# Antibody variants against a halobacterial DUF3194 protein

The antibody Fv covered a mostly helical surface of a DUF3194 domain-containing protein from Halobacteria, where small and nonpolar residues lay among glutamates and arginines.

Target sequence: MPTDDEVVATASEAAEGMIFSRYKRSAVRDLDITVGFEDGILDIDIYLNPPDDADPDPEAVVEEAIQAAESAVDELFADE

Starting Fv: VH: QVQLQESGPGLVKPSETLSLTCTVSGFSIDFFASHWVRQAPGKGLEWLGVILHDGQSDYNTPFTSRLTISVDTSKNQFSLKLSSVTAADTAVYYCARRLSLDFDHWGQGTLVTVSS VL: EIVLTQSPDFQSVTPKEKVTITCRASQSVGFNFHWYQQKPDQSPKLLIKHASTSASGIPSRFSGSGSGTDFTLTINSLEAEDAATYYCQQRDDLPVTFGQGTKLEIK

Predicted starting complex, target first:
Amino acid sequence: MPTDDEVVATASEAAEGMIFSRYKRSAVRDLDITVGFEDGILDIDIYLNPPDDADPDPEAVVEEAIQAAESAVDELFADE
Amino acid sequence: QVQLQESGPGLVKPSETLSLTCTVSGFSIDFFASHWVRQAPGKGLEWLGVILHDGQSDYNTPFTSRLTISVDTSKNQFSLKLSSVTAADTAVYYCARRLSLDFDHWGQGTLVTVSS
Amino acid sequence: EIVLTQSPDFQSVTPKEKVTITCRASQSVGFNFHWYQQKPDQSPKLLIKHASTSASGIPSRFSGSGSGTDFTLTINSLEAEDAATYYCQQRDDLPVTFGQGTKLEIK
């Protein structure tokens, strides 16, 4: 069974990875990813201040990052 | 269990197009960046490019005129085409996934030889 | 393009000894820096992510340090199975680049 710390790190890393697959790291003005995992419930909160003229839309990228984090956590719990 | 597997012809003639497919299982490519990396015999690793599920891609500068990476999300696959190949393109080709900014899963690699 | 320069290119090492491999980036990459191990005829394997965090299943004898431009991979008590080529990698900015590799052989 993954630990709470492993779950939090996995979610945070996957969200970060998706955001920086869309945007250059140097172009992102601010990024704050807060992850909680308590009683089997994963909470992800993302603040993104993207580059000027961001494409794709930053709200869509945040949604993608949340989905990536959830998928990575599901993978962590999958019976292999 | 996450797995990536390269497939395609192992021999390509000079001036033709090298074509490879990476089949992914155990996770959806919708949620991860999909990359190609190659390694000429006895040489180091060379990043070729990346594609995301909606077709957004970036290619390493030397390959921008010859390289196309494509994705088929319905088949959980992504592909590489490298046109106008020469002997210099002989290499082991790897597909790889990035969970974060590191490559956490790699395919086995497939050797492609460019020879008459 | 961010150039990564590894040192040494090659080293013949004795089991149980400490081995240090360095990698220098041509500009700061912060902690966006990773190490891979590649054994002959195998795909690369992630060892250290984000400069100092061990990947899952990596023996504790492997450790990483550094930030910015200067990074170090350390093997604290070398084992025979550690004979491999080691690559550093950055993705602070595209294109993704790798160091030229450091080959370790066992004496």

All structures and effects on binding were predicted by computation, and none was measured experimentally. Residues are numbered sequentially along each chain, with H: and L: marking the heavy and light chains and no prefix on target residues. Each mutant was made from, and compared with, the best design so far, called the reference.

## The heavy-chain loops

The swap H:F31T replaced a CDR-H1 phenylalanine that lay against Gln67, Ala68 and Ser71. Predicted affinity was lower, and the mutant could not be placed reliably on the target. Threonine was probably too small to cover the same stretch of helix.

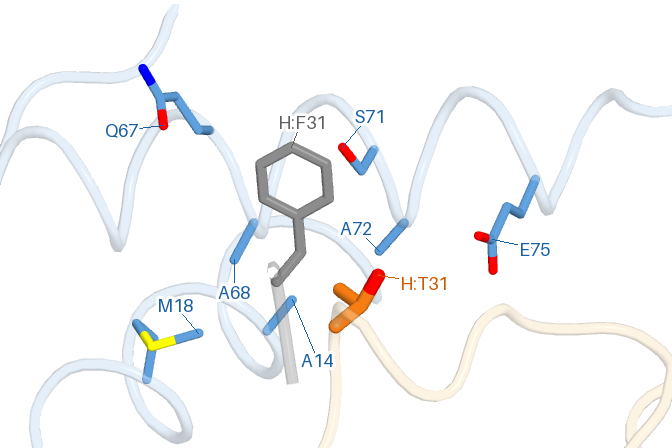
H:F31T near Gln67, Ala68 and Ser71, with the old side chain in gray, the new one in orange and target residues in blue. Each close-up shows one of several predicted models, with close polar atoms joined by dashes; only those that persist from model to model count as bonds in the text.

In CDR-H3, H:D102Y changed an aspartate that had no consistent contact with the target. The swap was computed to be favorable, and this mutant became the reference. The tyrosine rested against Glu13 and hydrogen-bonded to it. Elsewhere, H:Phe32 gained contact with Ala72, H:Leu99 with Glu13, and H:Arg98 formed a hydrogen bond to Ser21. Trading a negative charge near Glu13 for a hydrogen-bond donor may have let the loop settle closer.

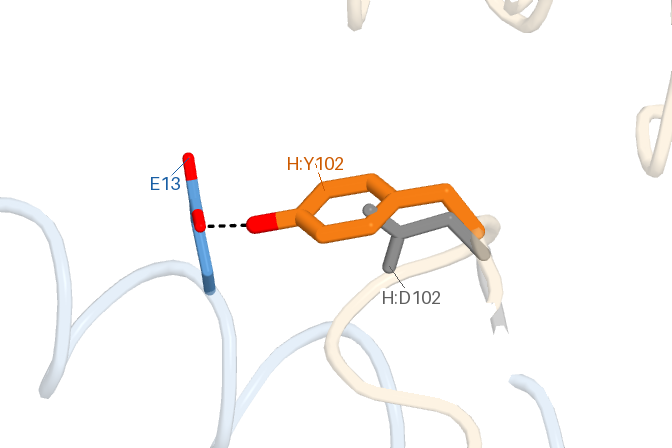
H:D102Y beside Glu13.

H:L52F enlarged the CDR-H2 leucine that packed against Ser21 and Arg22. Predicted affinity was much lower. No dependable binding geometry emerged, possibly because the rigid ring did not fit the space that leucine occupied.

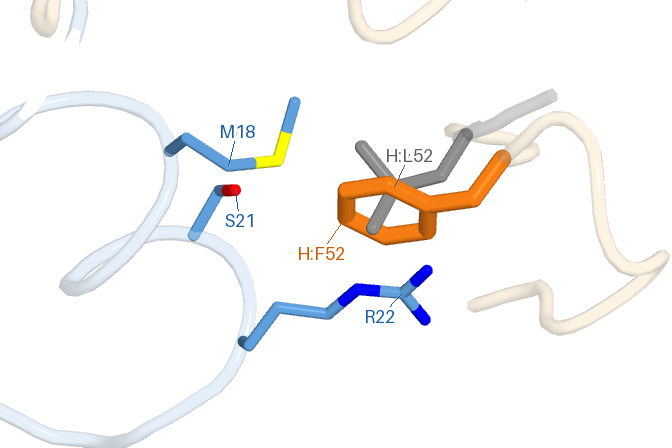
H:L52F with Met18, Ser21 and Arg22.

H:Y102R put a positive side chain in place of the tyrosine that packed against and hydrogen-bonded to Glu13. This was computed to be strongly unfavorable, and the arrangement of the complex became uncertain. Although arginine can pair with glutamate, tyrosine outranked both charged residues here, suggesting that its ring and hydroxyl mattered more than charge complementarity.

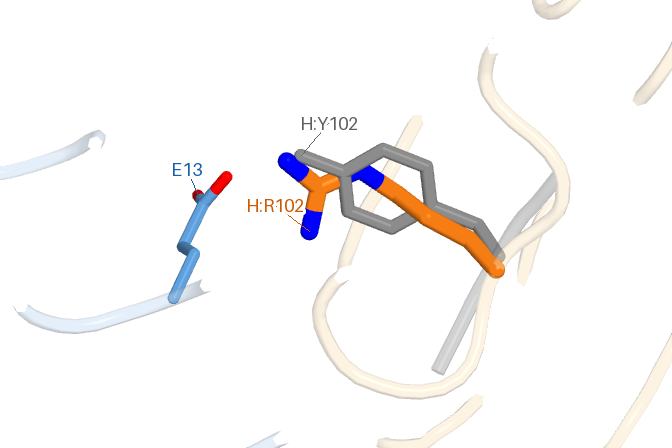
H:Y102R laid onto the reference pose, next to Glu13.

H:L99R exchanged the CDR-H3 leucine lying against Glu13 and Ala14 for arginine. The mutant had lower predicted affinity. Arginine only grazed Thr10, Glu13 and Ala72, so compact nonpolar packing seemed to have been lost without a salt bridge in return.

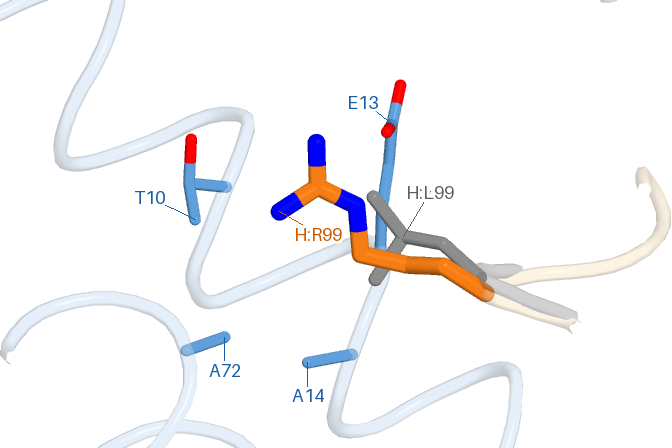
H:L99R among Thr10, Glu13, Ala14 and Ala72.

## CDR-H2 and CDR-L3 around Arg22 and Arg25

H:L52N replaced the leucine against Ser21 and Arg22 with a polar residue of similar size. It was computed to be highly unfavorable and left the binding mode unresolved. Together with the phenylalanine mutant, this suggested a need for both the shape and the nonpolar character of leucine.

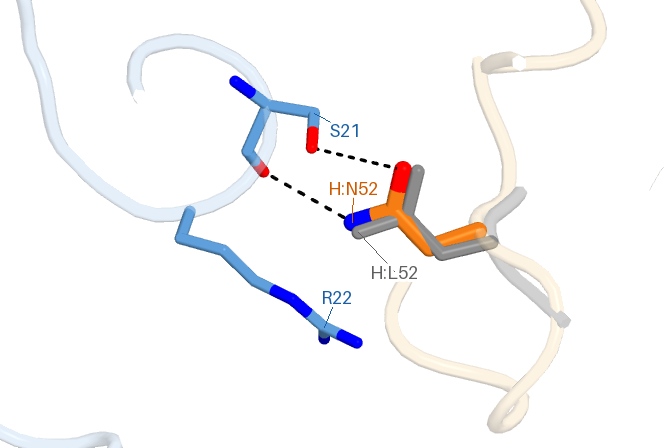
H:L52N beside Ser21 and Arg22.

In CDR-L3, L:D92Y substituted tyrosine for the aspartate that formed a salt bridge with Arg25. Predicted affinity was far lower, and no trustworthy contacts could be assigned. Loss of the charge pair was a likely cause, perhaps compounded by the added bulk.

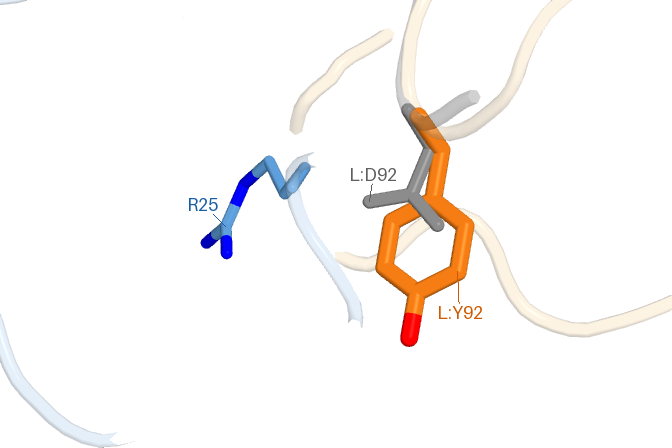
L:D92Y overlaid on the reference pose, with Arg25.

H:D54V placed valine at the CDR-H2 position where aspartate made a salt bridge with Arg22. The swap was computed to be strongly unfavorable, with no well-defined complex. A nonpolar side chain presumably left Arg22 at the interface without its countercharge.

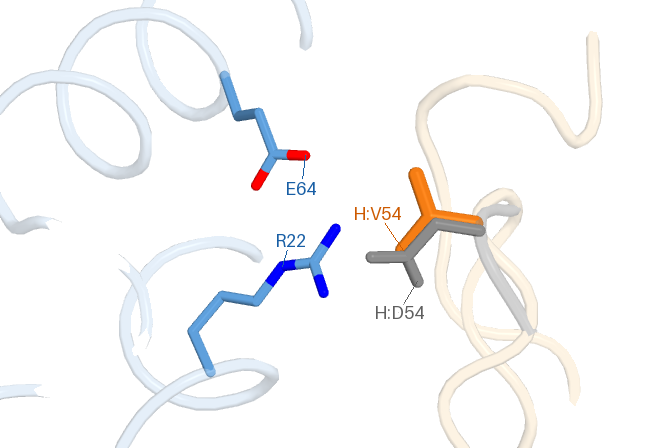
H:D54V laid onto the reference pose, near Arg22 and Glu64.

L:D92K reversed the charge of the aspartate paired with Arg25. This mutant had much lower predicted affinity and could not be docked with confidence. Lysine would both remove the salt bridge and be expected to repel the arginine.

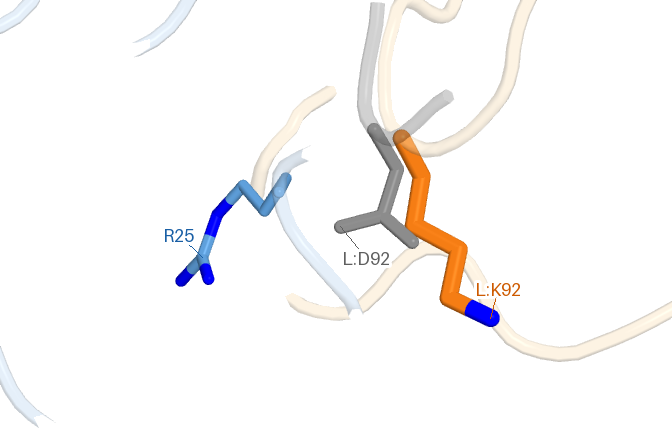
L:D92K superimposed on the reference pose, beside Arg25.

L:R91Y replaced the CDR-L3 arginine that hydrogen-bonded to the backbone of Phe20. Predicted affinity was higher, and the swap joined H:D102Y in the reference. The tyrosine made no persistent contact with the target, so the contacts did not explain the gain. Removing a positive charge near an arginine-bearing surface was one possible contribution.

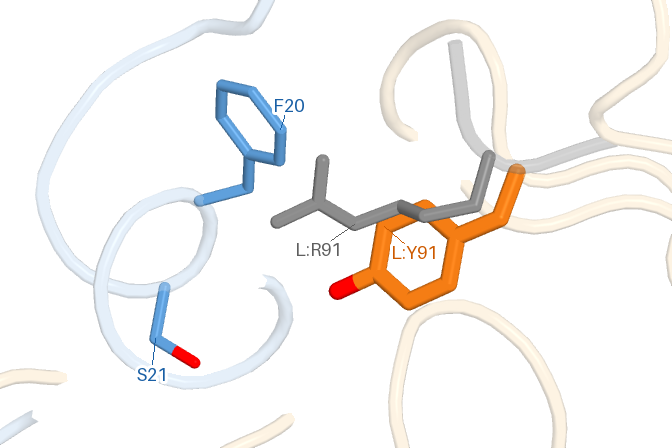
L:R91Y with Phe20 and Ser21.

H:D54Q exchanged the aspartate paired with Arg22 for a longer, neutral amide. Predicted affinity was much lower, and the placement of the Fv was uncertain. Since glutamine fared as valine had, polarity alone appeared unable to stand in for the carboxylate.

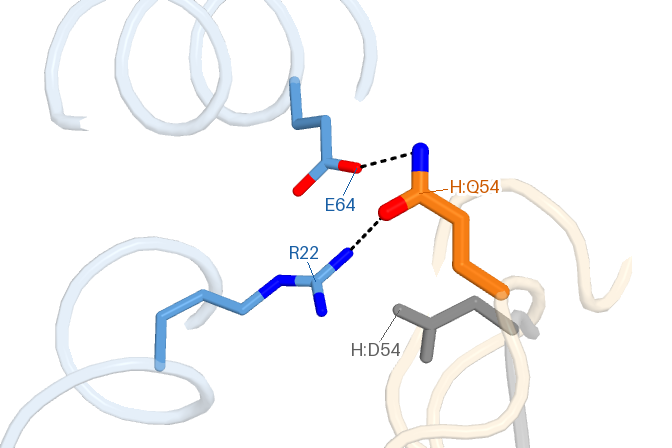
H:D54Q near Arg22 and Glu64.

## CDR-H1 and the salt bridges

H:F32K introduced lysine where a CDR-H1 phenylalanine covered Ser71 and Ala72. The change was computed to be highly unfavorable and yielded no reliable pose. It probably sacrificed aromatic packing while bringing a charge onto a largely nonpolar patch.

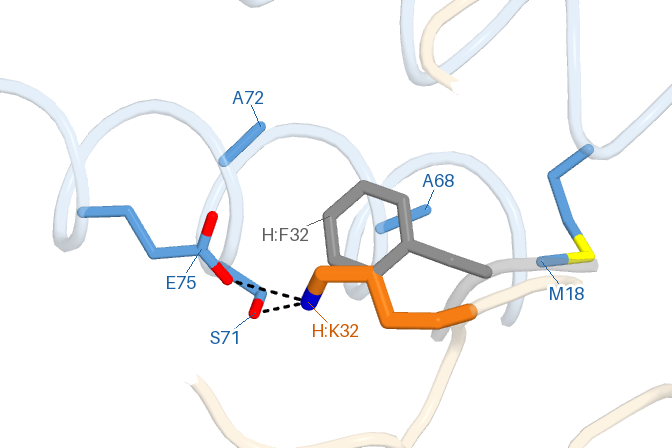
H:F32K with Met18, Ala68, Ser71, Ala72 and Glu75.

L:D92E lengthened the acidic partner of Arg25 by one methylene group. Predicted affinity was essentially unchanged, and the reference kept aspartate. Glutamate preserved the salt bridge. Set against the tyrosine and lysine mutants, this implied that negative charge mattered more here than exact length.

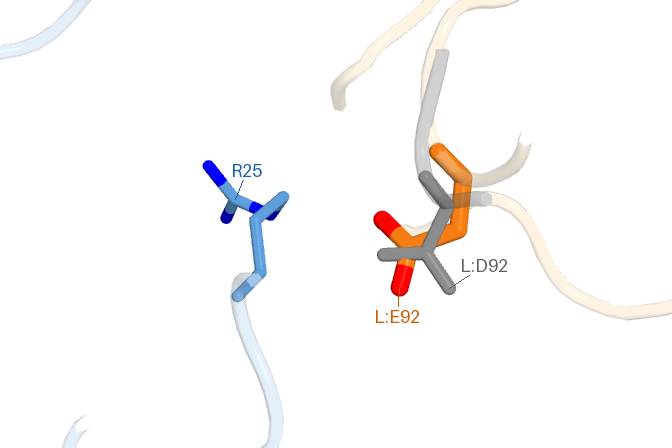
L:D92E beside Arg25.

H:D54R turned the aspartate that paired with Arg22 into another arginine. This was computed to be strongly unfavorable, and the bound geometry was again ill defined. Repulsion may have contributed, but the simplest explanation for all three swaps at this position was the missing negative charge.

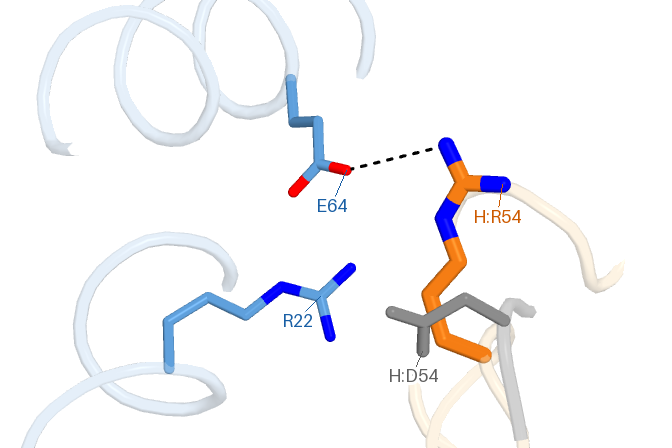
H:D54R with Arg22 and Glu64.

## The heavy chain around Gly17 and Ser21

H:R98Q replaced the CDR-H3 arginine that hydrogen-bonded to Ser21 and the backbone of Gly17. Predicted affinity was much higher, and the mutant became the reference. Glutamine made hydrogen bonds to the same partners, so new contacts did not account for the gain. A neutral amide may have satisfied these groups without the cost of burying a charge.

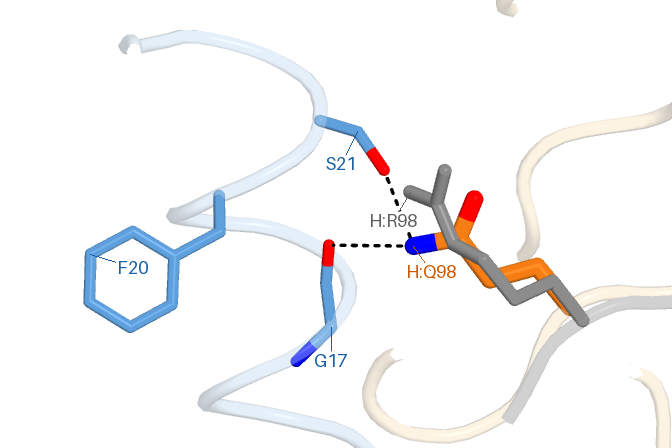
H:R98Q with Gly17, Phe20 and Ser21.

H:Q98S shortened that glutamine, the partner of Gly17 and Ser21, to serine. The swap was computed to be highly unfavorable. Serine had no stable contact with the target. Packing of H:Phe32 on Ser71 and of H:Leu99 on Glu13 also disappeared, as did a hydrogen bond between the backbones of H:Ser100 and Glu13. Neutrality alone thus seemed insufficient, and the reach of glutamine probably helped to seat the surrounding loops.

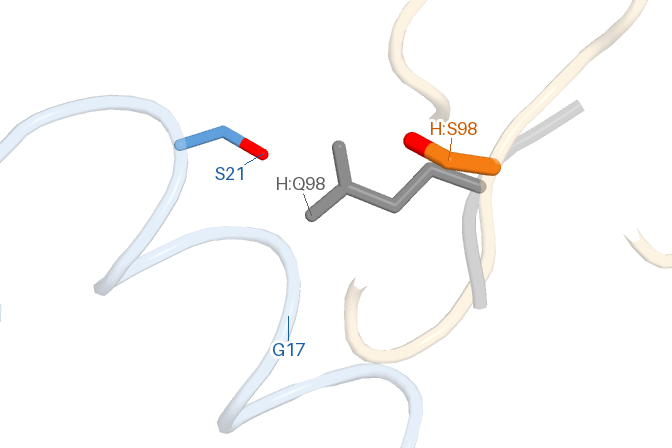
H:Q98S near Gly17 and Ser21.

H:A33S added a hydroxyl to a CDR-H1 alanine that only brushed Ser21. Predicted affinity stayed about the same, and alanine was retained. The serine did hydrogen-bond to Ser21, but the bond may only have repaid the cost of removing water from the hydroxyl.

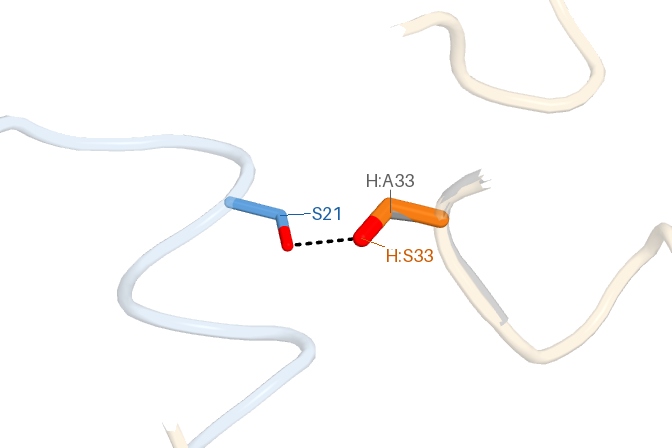
H:A33S beside Ser21.

## The whole interface

The best design overall was H:D102Y + L:R91Y + H:R98Q. Its predicted affinity was much higher than that of the starting Fv, and its interface was modelled with confidence.

Final Fv: VH: QVQLQESGPGLVKPSETLSLTCTVSGFSIDFFASHWVRQAPGKGLEWLGVILHDGQSDYNTPFTSRLTISVDTSKNQFSLKLSSVTAADTAVYYCARQLSLYFDHWGQGTLVTVSS VL: EIVLTQSPDFQSVTPKEKVTITCRASQSVGFNFHWYQQKPDQSPKLLIKHASTSASGIPSRFSGSGSGTDFTLTINSLEAEDAATYYCQQYDDLPVTFGQGTKLEIK

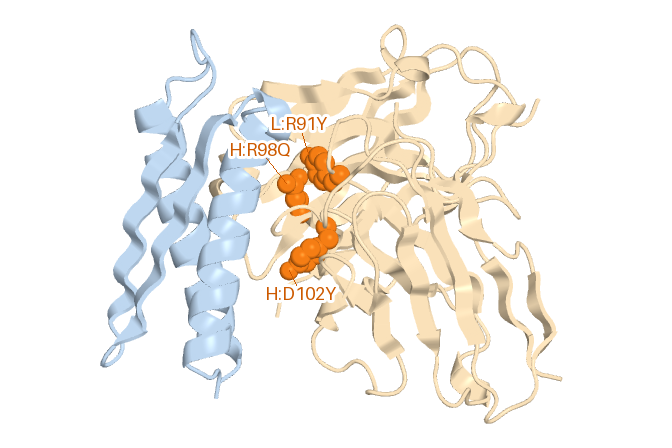
The final complex, with the target in pale blue, the Fv in pale orange and side chains that differ from the start as orange spheres.

The predictions favored an acidic partner for each of two target arginines: aspartate at H:54 for Arg22, and aspartate or glutamate at L:92 for Arg25. They also favored nonpolar packing on the helices, with H:Phe31 and H:Phe32 over the patch from Gln67 to Ala72, H:Leu52 against Ser21 and Arg22, and H:Leu99 against Glu13 and Ala14. Neutral residues were preferred at three positions: glutamine at H:98 to reach Gly17 and Ser21, tyrosine at H:102 against Glu13, and tyrosine at L:91, which had no steady target partner.

Other modelled contacts were never varied. These included hydrogen bonds from H:His53 and H:Gln56 to Arg22, and salt bridges from H:Arg97 to Glu75 and from L:Lys49 to Glu13.

The predictions argued against neutralizing or reversing either acidic partner, shrinking H:Phe31 or H:Gln98, and making H:Leu52 aromatic or polar. Although the target was acidic overall, positive side chains at H:32, H:98, H:99, H:102 and L:91 were all disfavored, so charge appeared best matched to the immediate surroundings of each residue.